A nanobody against a hypersensitive response-inducing protein

The target, a hypersensitive response-inducing protein from leotiomyceta fungi: MKFFMTAVSAAAVASATAVFSVSDFSASCIPHSSQCSYSFGVLQPGTMETTPVQCSKMLTASGTSNLPDVTDGTCENSSRTWTVTRSDAGLVFTVSQQVTPSSFQTGTYTIPADQLAVATQPNAQVESYTGPTSFDLN

The starting nanobody: QVQLVESGGGLVQAGGSLRLSCAASRSIKSILVNGWYRQAPGKQRELVADIFENGKINYADSVKGRFTIARDNAKNTAYLQMNSLKPEDTAVYYCNAYVYLEGWEDLWGQGTQVTVSS

In silico complex, binder last:
């Protein structure tokens, strides 16, 4: 058996488990309203967790109808928290879970700006997320 | 394509009641808001009531205590129970929903006439 077993270690690590997996992600500002909504499921892959934790927030739009930053996102029946921060690249989306009294496990994904569409409604612009509804946080 | 189908309008005497229904023509993955709007002759369209995904409900001041909005998610139907109707409630009532289907859509019904006679 010559040295091809050197590749075995790289293959075992190549699937690098994401910190979190996001499912059913949706985000939109609401026409005829000052409110926007974020909603998603989140699951920690590579654990015994099989049912995503449900997380959501409805809050006041940024400016006239842009998806706002979120500093205090919470989840149902879970200690997980989440944030959204607008940047030039898009929306920086982070989920965190405390693992010890002084440490957190954090996953991040930057939602690309080209997946944020702005539609003009009769009385307001409405920003919404148009990208994939599932993605990983690393 | 999804349509909102309104029903339950008509002619009623003052003090009477009507129940408006708004059904979606097919299943909807996500509804952020259902709303009822009305437009009386010579007036602009106004919000009567809406109900948000998080359960928040708003009513116009003129209908508080008399009208009740509700949703039945299993039937994809929104309701407006209108009690103690007044001639001032006479209008065309429009159902509205902001929904996710193959994308985000702002759906409106065709309107149903409510006429309250004195």
């Amino acid at each position: 058996m010559k040295f091809f077993m050197t590749a075995v270690s790289a293959a075992a690590v190549a699937s690098a488990t994401a910190v979190f997996s996001v499912s059913d992600f949706s985000a939109s500002c609401i026409p005829h309203s000052s409110q926007c909504s974020y909603s998603f499921g989140v699951l920690q892959p590579g654990t015994m967790e099989t049912t995503p934790v449900q997380c959501s927030k409805m809050l006041t739009a940024s400016g006239t109808s842009n998806l706002p930053d979120v500093t205090d996102g919470t989840c149902e029946n879970s200690s997980r928290t989440w944030t959204v921060t607008r940047s030039d690249a898009g929306l920086v989306f982070t989920v965190s879970q405390q693992v010890t009294p002084s440490s957190f496990q954090t996953g991040t994904y930057t939602i690309p700006a080209d997946q944020l569409a702005v539609a003009t409604q009769p009385n307001a612009q409405v920003e919404s997320y148009t990208g994939p509804t599932s993605f990983d946080l690393n | 394509q999804v349509q909102l189908v309104e029903s339950g309008g008509g002619l009623v005497q003052a003090g009477g009641s009507l129940r408006l229904s708004c059904a979606a023509s097919r299943s909807i993955k996500s509804i952020l808001v259902n709303g009822w709007y009305r437009q009386a002759p010579g007036k602009q369209r106004e919000l009567v009531a809406d109900i948000f995904e998080n359960g928040k409900i708003n009513y116009a001041d003129s209908v508080k205590g008399r009208f009740t909005i509700a949703r039945d998610n299993a039937k994809n139907t929104a309701y407006l129970q209108m009690n103690s109707l007044k001639p001032e409630d006479t209008a065309v009532y429009y159902c509205n929903a902001y929904v996710y289907l193959e994308g985000w859509e702002d759906l409106w019904g065709q309107g149903t006439q409510v006429t309250v006679s004195s």

The site centred on a target strand, S26 to C29, and the following loop, I30 to S33, with S37, M58 and S128 on other strands. At the start, the binder's L32 and V33 (CDR1) and F52 (CDR2) gathered around target I30. From CDR3, Y98 and W104 met the strand, while D106 met the loop. Residues are numbered sequentially along each chain, not by an antibody scheme.

Every structure and outcome here was computed, and none was measured. Each mutant was made from, and compared with, the best design so far, called the reference.

1. N54S/Y100N/D106L yielded a binder predicted to grip the target far less firmly than the starting design. Binder N54 had rested against target M58, Y100 had grazed target T133, and D106 had lain against target P31 while hydrogen-bonding to H32. The mutant could not be placed reliably. Leucine cannot make that hydrogen bond, but no one swap of the three could be blamed.

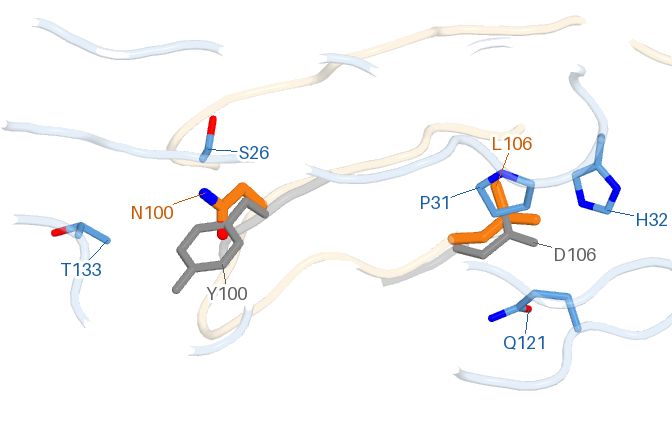
D106L and Y100N, laid onto the earlier design's pose near target P31, H32 and T133, with old side chains gray, new ones orange and target residues blue. The close-ups each come from a single predicted structure, whose polar contacts are dashed; the discussion ignores those that don't recur across predictions.

2. The W104H variant lost predicted affinity. In the binder's CDR3, the tryptophan had covered target S26, A27, S28 and S128. Histidine hydrogen-bonded to S26 and otherwise touched only S28. Binder E53 gained contact with target M58, but D106 lost its hold on target P31 and H32. A small polar ring was probably a poor substitute for a broad nonpolar face.

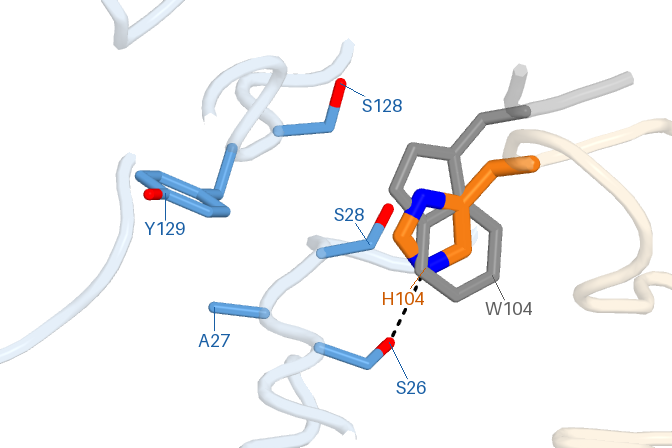
W104H beside target S26, A27, S28 and S128.

3. S30R left the binder's modelled hold on the target tighter. The CDR1 serine had made no steady contact, whereas arginine hydrogen-bonded to target S26 and S37. Binder Y98 also settled against target S28, and W104 gained a hydrogen bond to the backbone of target A27. Arginine's length and multiple donors apparently let it bridge two serine hydroxyls. This mutant became the reference.

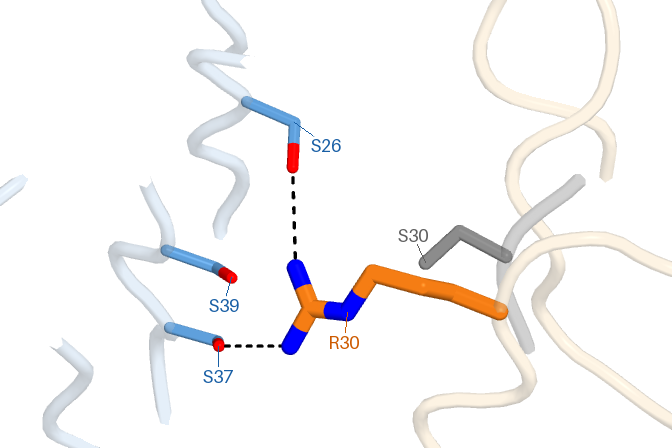
S30R with target S26, S37 and S39.

4. With L32D, the binder was predicted to bind worse. The CDR1 leucine had leaned on target I30 and S37. Aspartate still touched I30 and hydrogen-bonded to S37, and binder R30 added a hydrogen bond to target S39. Those bonds probably did not repay the cost of stripping water from a carboxylate next to an isoleucine.

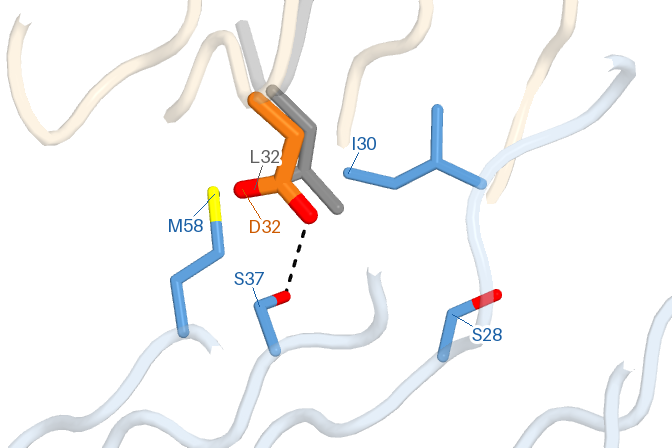
L32D near target I30 and S37.

5. W104S gave a binder expected to grip far less firmly than the reference. The binder's tryptophan had spanned target S26 to S28 and S128, with a hydrogen bond to the A27 backbone. With serine, no dependable pose emerged. Taken with the histidine result, this suggested that the complex relied on a large side chain covering these small residues.

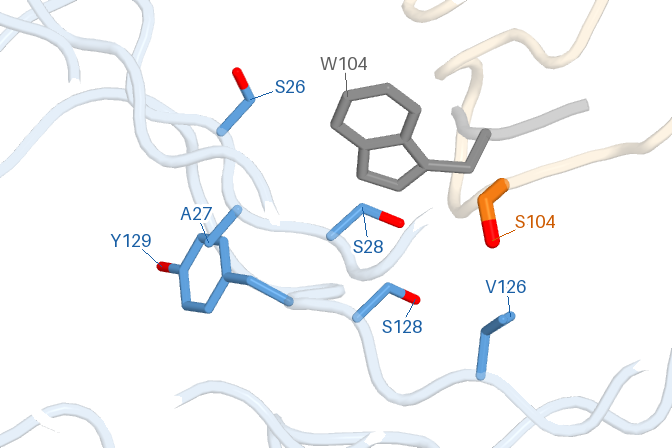
W104S facing target S26, A27, S28 and S128.

6. The F52L variant roughly kept its predicted affinity. In the binder's CDR2, phenylalanine had touched target I30, S33, Q35 and M58, and leucine retained only Q35 and M58. A smaller nonpolar group thus seemed sufficient here, with the ring's extra reach adding little. The reference kept F52.

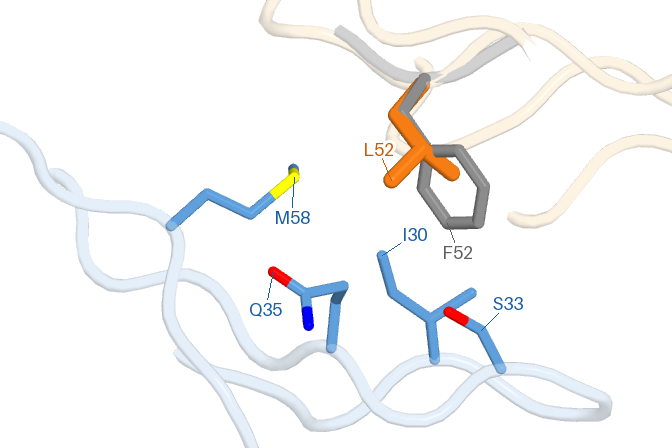
F52L among target I30, S33, Q35 and M58.

7. L32Y left the predicted hold far looser. The binder's leucine had fitted against target I30 and S37, but the tyrosine mutant had no trustworthy placement on the target. The long, rigid ring may have been too large for the space. Since aspartate had also fared worse, the position appeared to prefer a nonpolar side chain of moderate size.

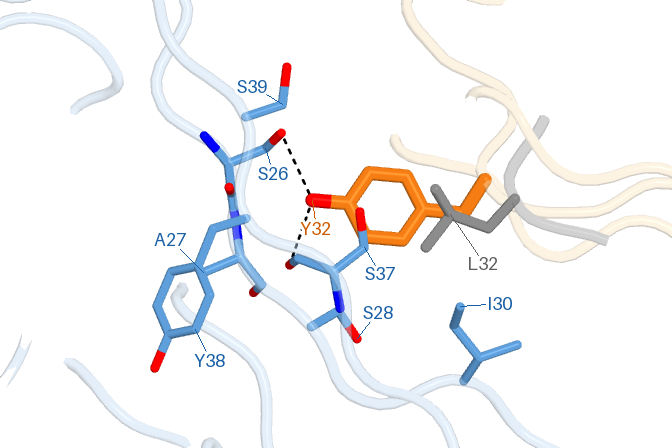
L32Y near target S28, I30, S37 and S39.

8. As for I28V, the binder ended up binding better in the model. Neither isoleucine nor valine at this CDR1 position touched the target steadily, so the contacts did not explain the gain. Removing one carbon may have altered how the loop sat. The swap joined S30R in the reference.

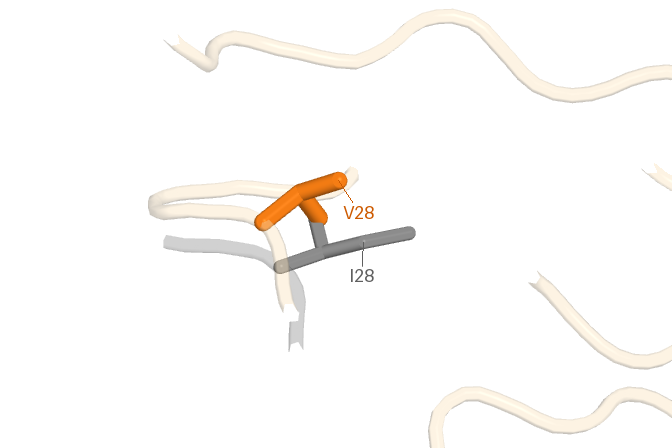
I28V in the binder, with no target residue close enough to be drawn.

9. R30Y produced a binder computed to grip less firmly. Tyrosine lay against target S26 and hydrogen-bonded to the backbone of target D24, but gave up arginine's bonds to S26 and S37. The binder's CDR3 suffered too, as Y98 lost its packing against target S28, Y100 its contact with S26, and W104 its bond to the A27 backbone. Arginine's bridge may therefore have steadied more than its own loop.

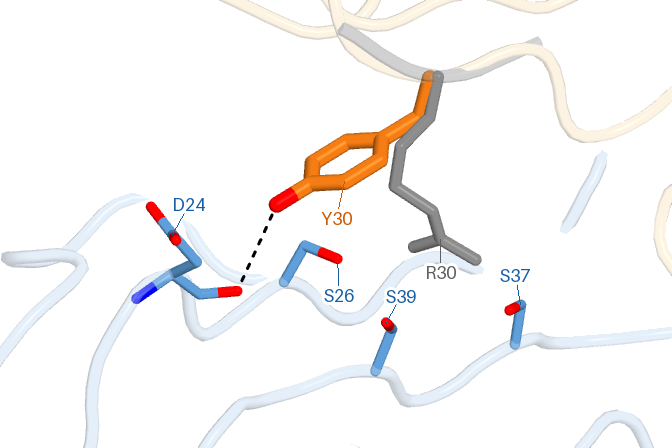
R30Y with target D24, S26 and S37.

10. The G103H/W104F/E105A variant gained predicted affinity. Binder F104 covered target S26, A27, S28 and S128 as tryptophan had, though without the backbone hydrogen bond, and binder L32 lost touch with target S37. CDR3 positions 103 and 105 made no steady contact before or after. A nonpolar ring seemed enough at 104, but the contacts did not account for the gain, nor could any single swap be credited. All three entered the reference.

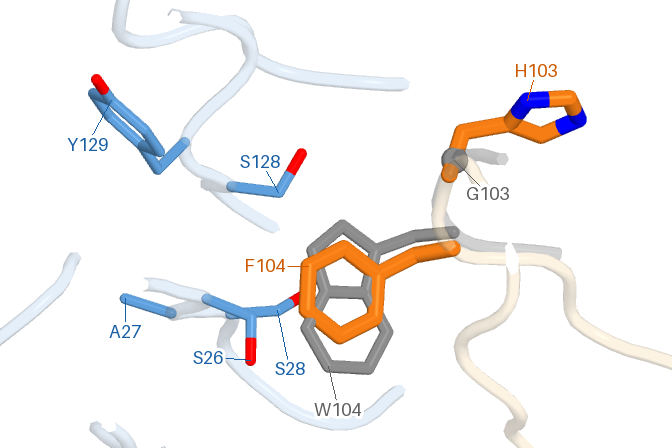
W104F and G103H near target S26, A27, S28 and S128.

11. N34D/N54D/F104Y left the computed hold looser. Binder position 34 made no steady contact in either form, and D54 touched target M58 as asparagine had. Y104 hydrogen-bonded to target S26 and the A27 backbone and still lay over S28 and S128. However, binder R30, Y98 and Y100 lost packing against target S39, S28 and S26, respectively. The added hydroxyl may have shifted the fit, though either new charge could also have been responsible.

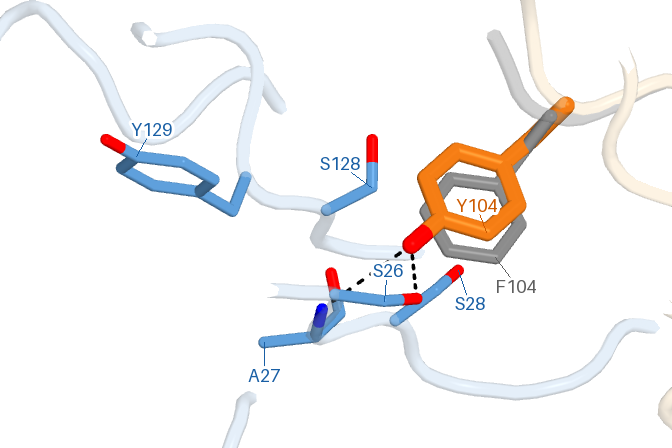
F104Y beside target S26, A27, S28 and S128.

12. With Y100Q, predicted binding ended up worse. The CDR3 tyrosine had rested against target S26, which glutamine only brushed, and binder R30 lost contact with target S39. A flat ring probably covered this part of the strand better than a flexible polar chain.

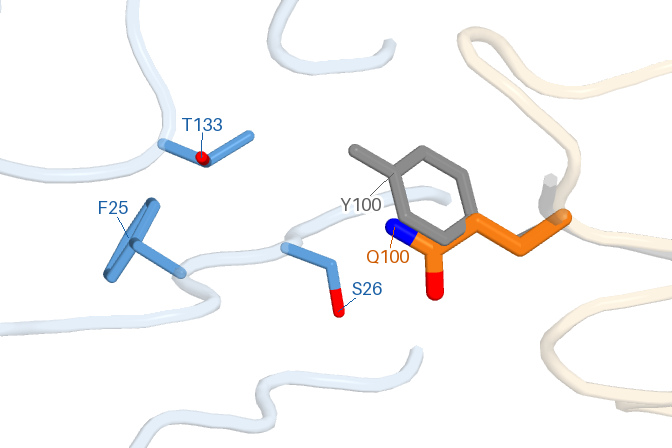
Y100Q near target F25, S26 and T133.

13. R30L/Y98W/F104T yielded a binder predicted to grip far less firmly. The model found no convincing pose. The swaps removed binder R30's hydrogen-bond donors for target S26 and S37, Y98's hydroxyl by target S28, and F104's ring over the strand. Changes at 30 and 104 had each been costly before, but the shares of this loss could not be separated.

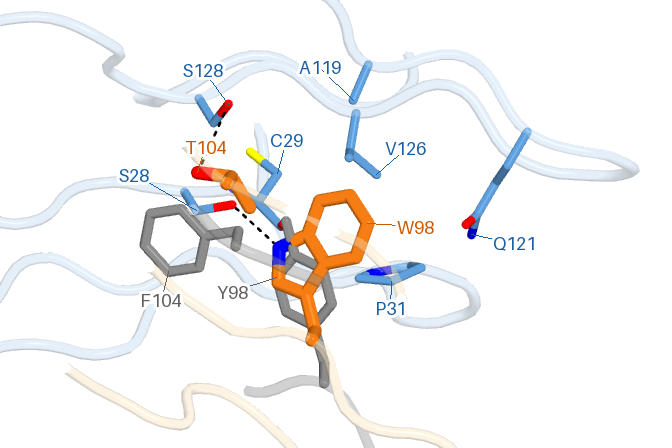
Y98W and F104T near target S28, P31 and S128.

14. The D106E variant held its predicted affinity about level. Like aspartate, glutamate in the binder's CDR3 lay against target P31 and hydrogen-bonded to H32, although binder framework residue W108 lost contact with H32. Keeping a carboxylate by the histidine seemed to matter more than its exact reach. D106 was retained.

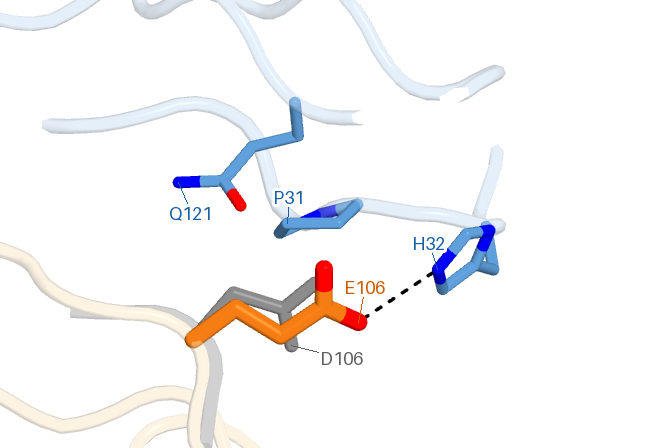
D106E with target P31 and H32.

15. Y98K left the modelled hold far looser. The CDR3 tyrosine had hydrogen-bonded to target S28 and fitted against S28, I30 and P31. The lysine mutant could not be positioned with any certainty. Lysine can donate hydrogen bonds, but it probably failed to replace a rigid ring against isoleucine and proline, and it brought a charge to a nonpolar patch.

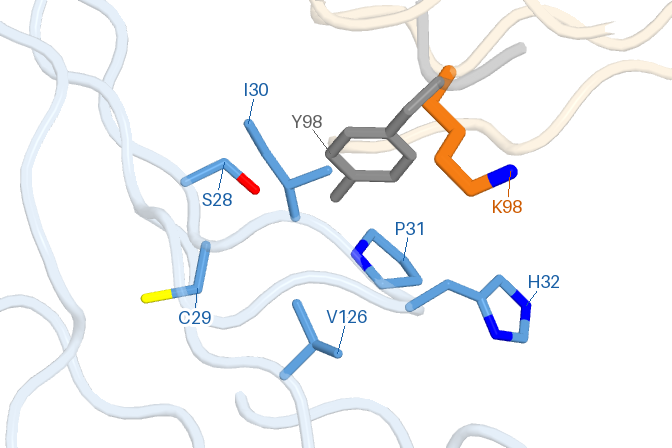
Y98K facing target S28, I30 and P31.

16. As for F52R, the binder was expected to bind worse. Of phenylalanine's target partners, I30, S33, Q35 and M58, arginine kept only M58. Gains elsewhere did not compensate: binder R30 bonded to the target's S26 backbone, E53 bonded to target S37, and L32 regained contact with S37. Because leucine had been tolerated, the likelier fault was arginine's charge and length rather than the missing ring.

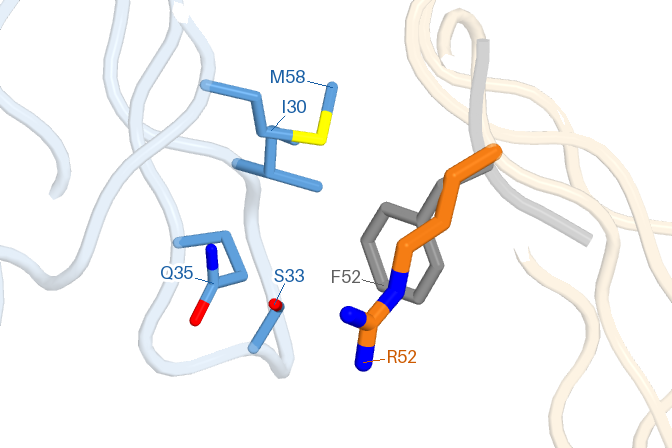
F52R among target I30, S33, Q35 and M58.

17. N54D gave a binder predicted to grip about as firmly as the reference. Aspartate in the binder's CDR2 rested against target M58 just as the similarly shaped asparagine had. This suggested that the loss in mutant 11 came from N34D, F104Y or the combination, rather than from N54D alone. N54 was retained.

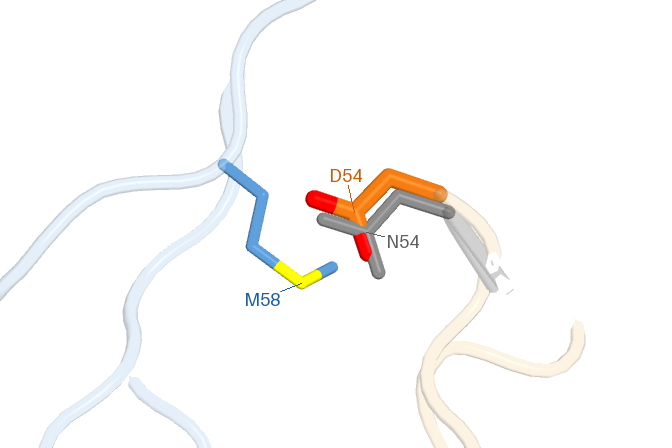
N54D beside target M58.

The best design was mutant 10, which carried I28V/S30R/G103H/W104F/E105A. Its interface was modelled with confidence, and it was predicted to bind far better than the start.

Its sequence: QVQLVESGGGLVQAGGSLRLSCAASRSVKRILVNGWYRQAPGKQRELVADIFENGKINYADSVKGRFTIARDNAKNTAYLQMNSLKPEDTAVYYCNAYVYLEHFADLWGQGTQVTVSS

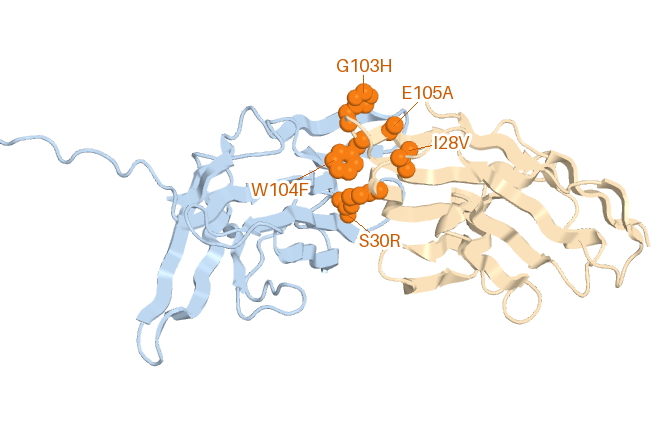
The whole final complex, with the target pale blue, the binder pale orange and the side chains that differ from the start as orange spheres.

Against this target, the predictions favored nonpolar cover over the strand and loop, supported by a few well-placed hydrogen bonds. The binder's CDR3 supplied three rings: phenylalanine or tryptophan at 104 over target S26 to S28 and S128, tyrosine at 98 against S28, I30 and P31, and tyrosine at 100 against S26. Binder position 30 did best with arginine bridging target S26 and S37, and 106 accepted either acidic residue beside target H32. Around target I30 and M58, the favored binder residues were leucine at 32 and phenylalanine or leucine at 52, while 54 took asparagine or aspartate. Valine at binder 28 helped without steadily touching the target.

The predictions disfavored a small or polar side chain at binder 104, glutamine at 100, tyrosine at 30 or 32, and the charged residues tried at 32, 52 and 98. New hydrogen bonds repeatedly failed to make up for replacing a nonpolar side chain that already fitted.